Student: The target is a HicA family toxin from a type II toxin-antitoxin system. Its site combines an N-terminal loop with a strand and helix further along the chain, and the binder is an antibody Fv.

Target sequence: MRTRPATPAEVDSWLTVLQQRGHLHHAQSGPDNTWTVQRERHSRPWTLHHPVLAMDWIEELVREIQQENPETRR

Starting Fv: VH: EVTLKESGPALVKPTQTLTLTCTFSGFSFSTSRVAVGWIRQPPGKALEWLANIRYNDDKLYNPSLKNRLTISKDTSKNQVVLTMTNMDPVDTATYYCARAIAGAFNVWGQGTMVTVSS VL: DIQMTQSPSSLSASVGDRVTITCLASEDVQTFLAWYQQKPGKAPKLLIYATDKLQSGVPSRFSGSGSGTDYTLTISSLQPEDFATYYCQQAFQIPFTFGGGTKVEIK

The two are predicted to dock like this:
Amino acid sequence: MRTRPATPAEVDSWLTVLQQRGHLHHAQSGPDNTWTVQRERHSRPWTLHHPVLAMDWIEELVREIQQENPETRR
Amino acid sequence: EVTLKESGPALVKPTQTLTLTCTFSGFSFSTSRVAVGWIRQPPGKALEWLANIRYNDDKLYNPSLKNRLTISKDTSKNQVVLTMTNMDPVDTATYYCARAIAGAFNVWGQGTMVTVSS
Amino acid sequence: DIQMTQSPSSLSASVGDRVTITCLASEDVQTFLAWYQQKPGKAPKLLIYATDKLQSGVPSRFSGSGSGTDYTLTISSLQPEDFATYYCQQAFQIPFTFGGGTKVEIK
């Protein structure tokens, strides 16, 4: 469980890992602590505002991945 | 069973600082990735979000009230505290604390009515 | 700030009716949308989160749908205990904002 506040760098790191592992089609940082993410190639892009809200979204995505593929929990 | 309960003064005078405590049970910041937030409702009016605090001490404030609000937590006591400065009669409302996951408030306290008047 | 506009502001319906409440966001809220029920003198109760996900313990007659700026709460067969005010809330960006409410009254 995370013990420190979310930072933009932490969001960037998570989005990079998720994209490299194929869980996101696209992720890009934007101005004023925003990020654009796209789950699948044909999915509508989503905008994440604020590092805290972005980490909420990321934590939910990670939860979904773990439920869909239990071996990733290890 | 998850419960939350608000405590604090029922009456404050204009310009005073309001301090509200949310005491909860059935979950803990040490074991759950949750937030606790504060929402108020003036009599007969719509709900207004004030602030959230997450298990990892991330804090979010309503920008229109940010200069007046401070939110904090005590994980060992299962408490969240909201402080609101410079109270005004327009701040008269029922104040709720509620548990949140990603901005959805899934369990609410019963609320506490705070009246601001001379 | 994202403004949430609910319609209608009030309605009267009979037990067994299908009731539809709409919520319009001033900006795309990307399915980060919740619905609450509030009875007089009581705290709000979460019904639906993430547009269409039913909160635990909520009867299946409640459902949600929508995307973009347009969202809907539906009660498939109104019951006497559903007399209440209903609020939508966006969780897409701060400040989190609520609609003005829809009061459902039984004829």
């Amino acid at each position: 469980m995370r013990t420190r506040p979310a930072t933009p760098a932490e969001v960037d790191s998570w989005l990079t890992v998720l994209q490299q592992r194929g869980h996101l089609h696209h992720a890009q940082s934007g101005p004023d602590n925003t990020w654009t993410v796209q789950r699948e190639r044909h999915s509508r892009p989503w905008t994440l505002h604020h590092p805290v809200l972005a980490m909420d979204w990321i934590e939910e995505l990670v939860r979904e991945i773990q439920q869909e593929n239990p071996e990733t929990r290890r | 069973e998850v419960t939350l309960k608000e405590s604090g003064p029922a009456l404050v005078k204009p310009t005073q600082t309001l301090t509200l405590t949310c005491t909860f049970s059935g979950f803990s910041f040490s074991t759950s990735r949750v937030a606790v937030g504060w929402i108020r409702q003036p009599p007969g009016k719509a709900l207004e979000w004030l602030a959230n605090i997450r298990y990892n001490d991330d804090k979010l404030y309503n920008p229109s009230l940010k200069n007046r609000l401070t939110i904090s937590k005590d994980t060992s006591k299962n408490q969240v505290v909201l402080t609101m400065t410079n109270m005004d009669p327009v701040d008269t409302a029922t104040y709720y604390c509620a548990r949140a996951i990603a901005g959805a408030f899934n369990v609410w306290g019963q609320g506490t009515m705070v009246t601001v008047s001379s | 700030d994202i403004q949430m506009t609910q319609s209608p502001s009030s309605l009267s319906a009979s037990v067994g009716d299908r009731v539809t409440i709409t919520c319009l966001a001033s900006e795309d809220v990307q399915t980060f949308l919740a619905w609450y029920q509030q009875k007089p003198g009581k705290a709000p109760k979460l019904l639906i989160y993430a547009t269409d996900k039913l909160q635990s313990g909520v009867p299946s007659r409640f459902s949600g749908s929508g995307s973009g700026t347009d969202y809907t709460l539906t009660i498939s067969s109104l019951q006497p205990e559903d007399f209440a005010t209903y609020y939508c809330q966006q969780a897409f960006q701060i400040p989190f904002t609520f609609g003005g409410g829809t009061k459902v009254e039984i004829k």

Tutor: Every effect on binding here is estimated from computed structures, with no experimental test. HC and LC mark the binder's heavy and light chains, and numbering runs sequentially along each chain. Each mutant is compared with the incumbent, the best design so far.

Student: What does HC D58L do in CDR-H2?

Tutor: Predicted affinity falls. HC D58 forms a salt bridge with target R2, hydrogen-bonds to the A6 backbone and rests against P5 and V52. Leucine cannot supply those polar interactions, a plausible cause, though its placement is uncertain.

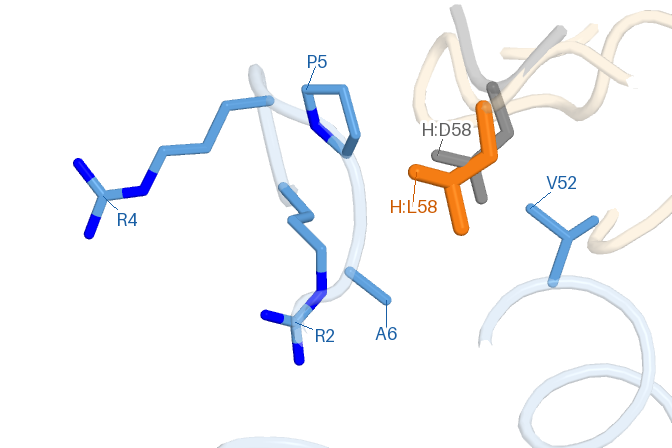
HC D58L is shown with the old side chain in gray, the new in orange, and target R2, R4, P5, A6 and V52 in blue. The close-ups each come from a single predicted structure, whose polar contacts are dashed; only those that persist from model to model count as bonds in the text.

Student: And HC F29L, in CDR-H1?

Tutor: Predicted binding is about the same, so the incumbent stays. The phenylalanine only grazes target M1, and the leucine cannot be placed reliably.

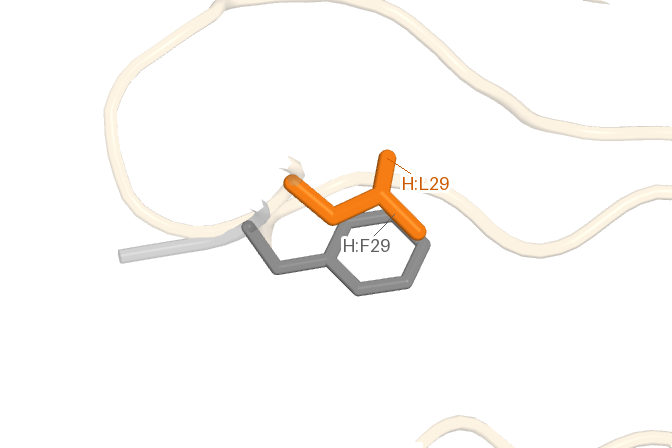
HC F29L is shown with no target residue near enough to draw.

Student: What about HC R33Y, in the same loop?

Tutor: Predicted affinity holds level, and the change is set aside. Arginine and tyrosine both lie against target M1, so either long side chain seems adequate here.

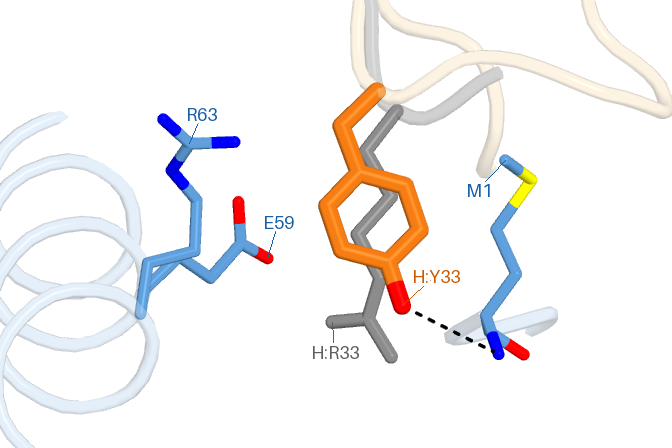
HC R33Y is shown with target M1, E59 and R63.

Student: How does HC T31W fare?

Tutor: There is no clear predicted gain or loss. This CDR-H1 threonine just brushes target M1, and the much larger tryptophan has no dependable modelled position. Threonine stays.

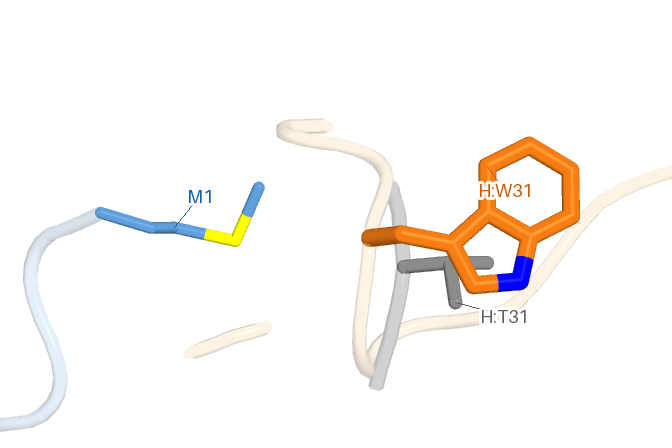
HC T31W appears beside target M1.

Student: What happens with HC N56S, in CDR-H2?

Tutor: Predicted affinity rises sharply, and this mutant becomes the incumbent. Asparagine lies along target R2, T3 and R4 and hydrogen-bonds to the R4 backbone. Serine makes just a backbone-to-backbone hydrogen bond with R4. The smaller side chain may let the two main chains meet with less crowding.

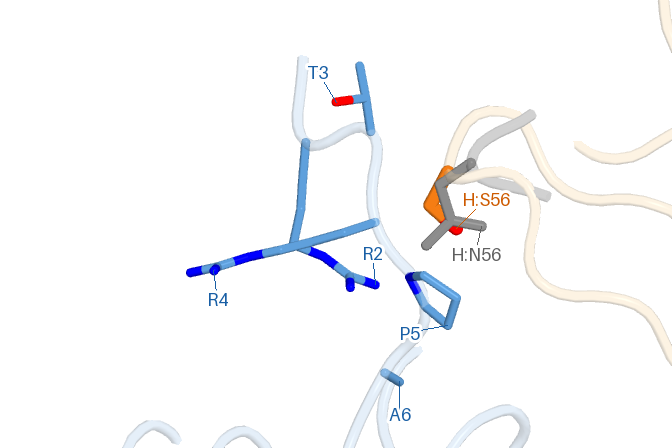
HC N56S is shown with target R2 through A6.

Student: And HC S56M together with LC T31L, in CDR-L1?

Tutor: That is a large predicted loss. Methionine only skims target R4, without the backbone hydrogen bond, and HC D58 loses its packing against target A6. LC T31 has a faint contact with target W46, while leucine has no lasting one. Crowding at HC position 56 is plausible, but this mutant cannot separate the changes.

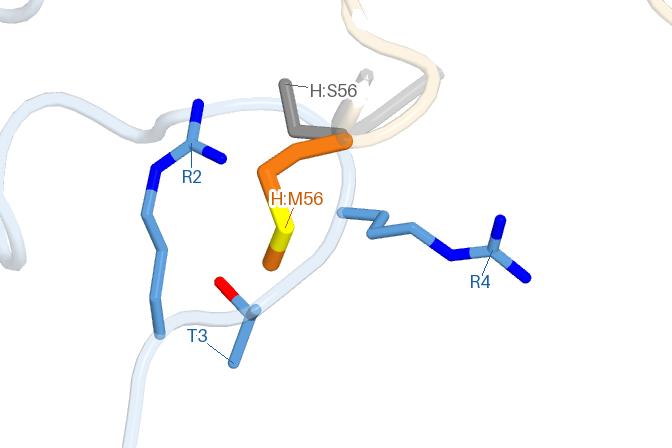
HC S56M is shown with target R2, T3 and R4.

Student: What does LC F32K do in CDR-L1?

Tutor: It is predicted to impair binding. Phenylalanine nestles against target W46 and W57, whereas lysine finds no stable partner, suggesting that these tryptophans prefer an aromatic neighbour. Elsewhere LC I94 gains contact with target H50, but HC R54 and HC Y55 both lose their hold on target E59.

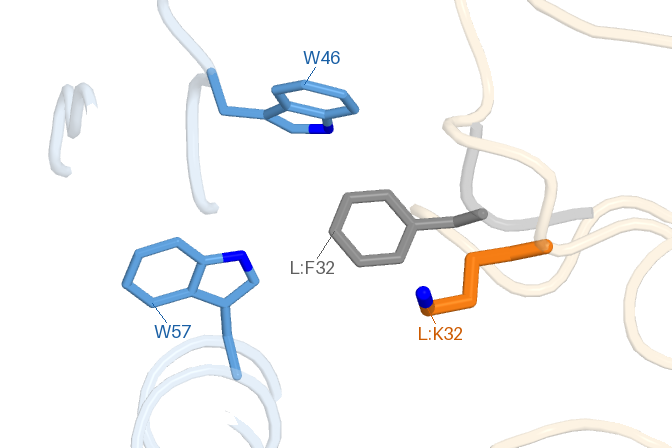
LC F32K appears with target W46 and W57.

Student: How about HC D58N?

Tutor: This mutant is expected to be a far weaker binder. In the incumbent, aspartate fits against target P5, A6 and V52 and hydrogen-bonds to the A6 backbone. Asparagine is similar in size but neutral, which suggests the carboxylate matters. Its own contacts are too uncertain to describe.

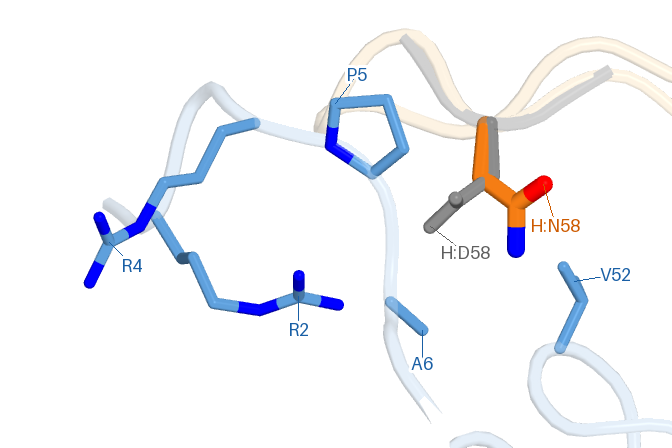
HC D58N is laid onto the earlier design's pose, with target R2, R4, P5, A6 and V52.

Student: And HC S56Y?

Tutor: The modelled interface deteriorates greatly. Tyrosine leans on target T3 and gives up the backbone bond to R4. HC Y55 loses target E59, and HC D58 loses its packing with target A6. HC S32 gains a hydrogen bond to target E59, but HC R33 comes against the like-charged target R63. With serine ahead of asparagine, tyrosine and the methionine mutant, this position appears to need a small residue.

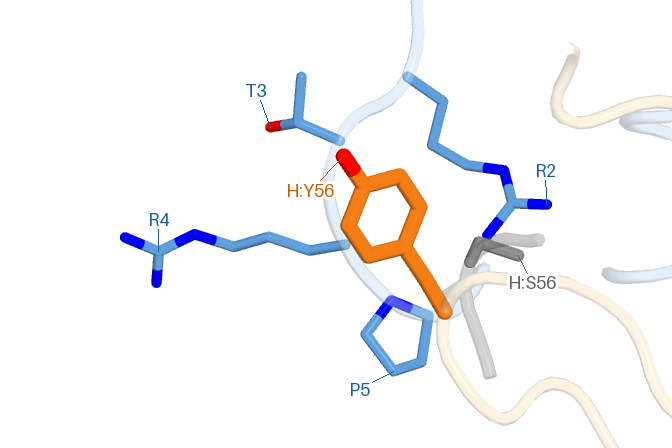
HC S56Y is shown with target R2 through P5.

Student: What follows from LC F92N, in CDR-L3?

Tutor: A large predicted gain makes it the new incumbent. Phenylalanine sits against target H49, while asparagine only lightly meets T47, H49 and L53. LC Q93 also loses a hydrogen bond to target H49. These contacts do not explain the improvement.

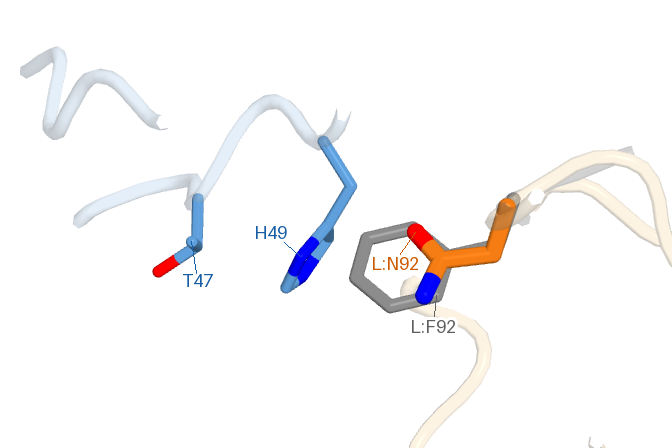
LC F92N appears with target T47 and H49.

Student: What does HC R33A do?

Tutor: Predicted affinity falls. In this incumbent the arginine touches target M1 and also forms a salt bridge with E59; alanine keeps only M1. Target R2 now meets HC S56 and pairs with HC D58, but lies near the positive HC R54. The lost bridge may be the cost. It is absent from the starting design, which could explain why tyrosine is tolerated there.

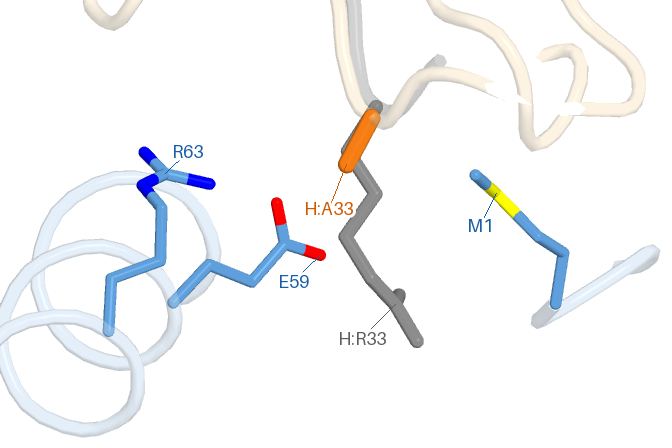
HC R33A is shown with target M1, E59 and R63.

Student: And HC R54N, in CDR-H2?

Tutor: Predicted binding hardly moves, so arginine stays. It contacts target V52 and forms salt bridges with D56 and E59, whereas asparagine merely brushes R2 and V52. Packing also disappears between HC Y55 and target E59, HC D58 and target A6, and LC F32 and target W57. However, target R2 gains a hydrogen bond and packing with HC S56 and a salt bridge with HC D58, which may compensate.

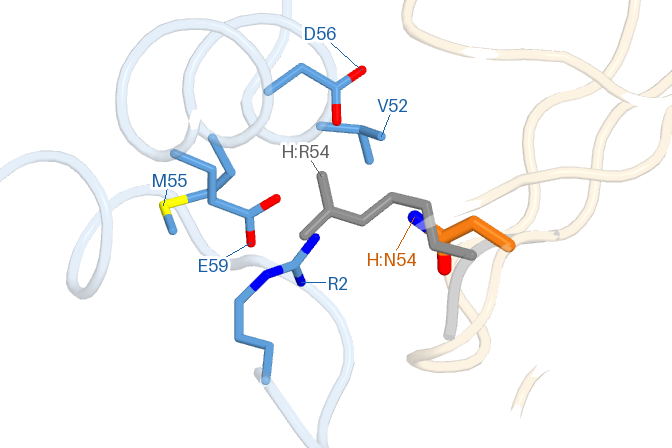
HC R54N is shown with target R2, V52, M55, D56 and E59.

Student: What about HC A104R in CDR-H3, combined with LC Q93K in CDR-L3?

Tutor: The pair is predicted to improve binding, and both changes enter the incumbent. Alanine has no consistent target contact, while arginine reaches target E60 to form a salt bridge. Lysine lies against target H49, as glutamine does. The new bridge is an attractive explanation, but neither change is examined alone.

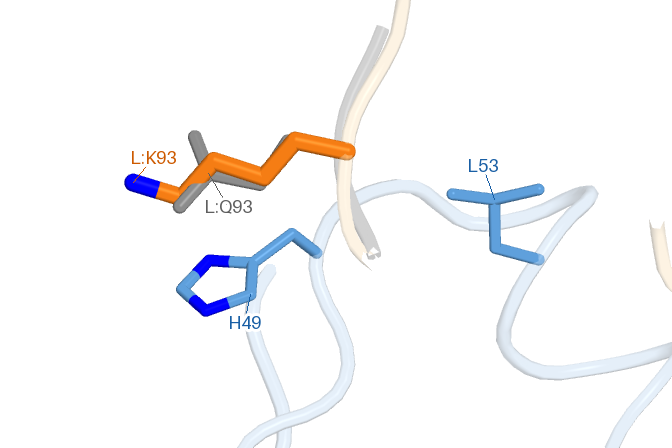
LC Q93K appears with target H49 and L53.

Student: How does HC D58K fare?

Tutor: It is expected to be a weaker binder. Lysine hydrogen-bonds to target T7 but gives up aspartate's fit against P5, A6 and V52 and its bond to the A6 backbone. HC Y55 also loses contact with target T3. Together with leucine and asparagine, this points to a preference for a short, acidic side chain.

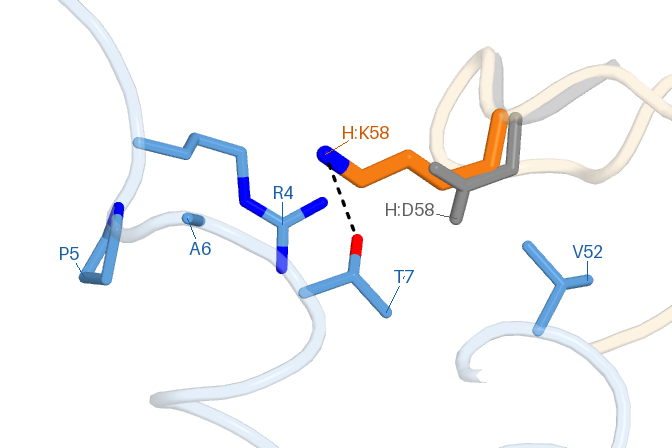
HC D58K is shown with target R4, P5, A6, T7 and V52.

Student: And LC T31A?

Tutor: Predicted affinity is essentially unchanged, and the incumbent stands. Threonine grazes target W46 and alanine makes no persistent contact, so that touch probably contributes little.

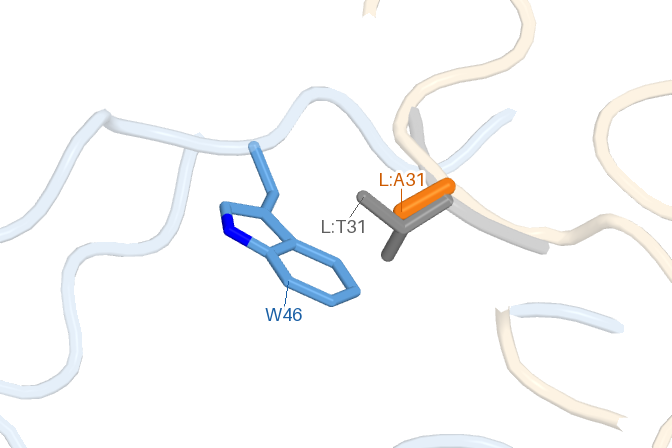
LC T31A appears beside target W46.

Student: Which design ranks highest overall?

Tutor: The one carrying HC N56S, HC A104R, LC F92N and LC Q93K. It is predicted to bind far better than the start, and its interface is modelled with confidence.

Its sequence: VH: EVTLKESGPALVKPTQTLTLTCTFSGFSFSTSRVAVGWIRQPPGKALEWLANIRYSDDKLYNPSLKNRLTISKDTSKNQVVLTMTNMDPVDTATYYCARAIAGRFNVWGQGTMVTVSS VL: DIQMTQSPSSLSASVGDRVTITCLASEDVQTFLAWYQQKPGKAPKLLIYATDKLQSGVPSRFSGSGSGTDYTLTISSLQPEDFATYYCQQANKIPFTFGGGTKVEIK

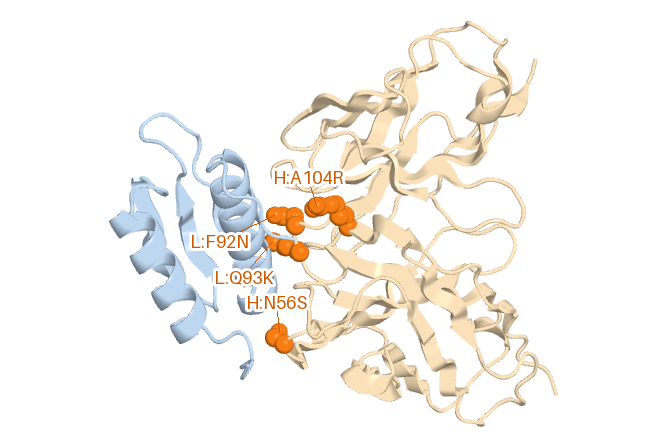
The whole complex is shown with the target in pale blue, the binder in pale orange, and side chains that differ from the start as orange spheres.

Student: So what does this target want from a binder?

Tutor: At the target's N-terminal loop, the predictions favor a small residue, serine, at HC position 56, and aspartate at HC position 58 to bond with the target A6 backbone.

Along the acidic face of the helix they favor positive and hydrogen-bonding partners: HC R54 for target D56 and E59, HC Y55 for target E59, and HC R104 for target E60. HC R54 can give way to asparagine, however, and HC R104 shares its evidence with LC K93, beside target H49.

The nonpolar contacts come from the aromatic LC F32 against target W46 and W57, HC L60 against target H50 and V52, and LC I94 and LC F96 against target L53. LC Q30 hydrogen-bonds to the target T47 backbone, and at LC position 92 asparagine is favored over phenylalanine.

The predictions argue against bulk at HC position 56, replacing HC D58, trimming HC R33 to alanine, or putting lysine in place of LC F32.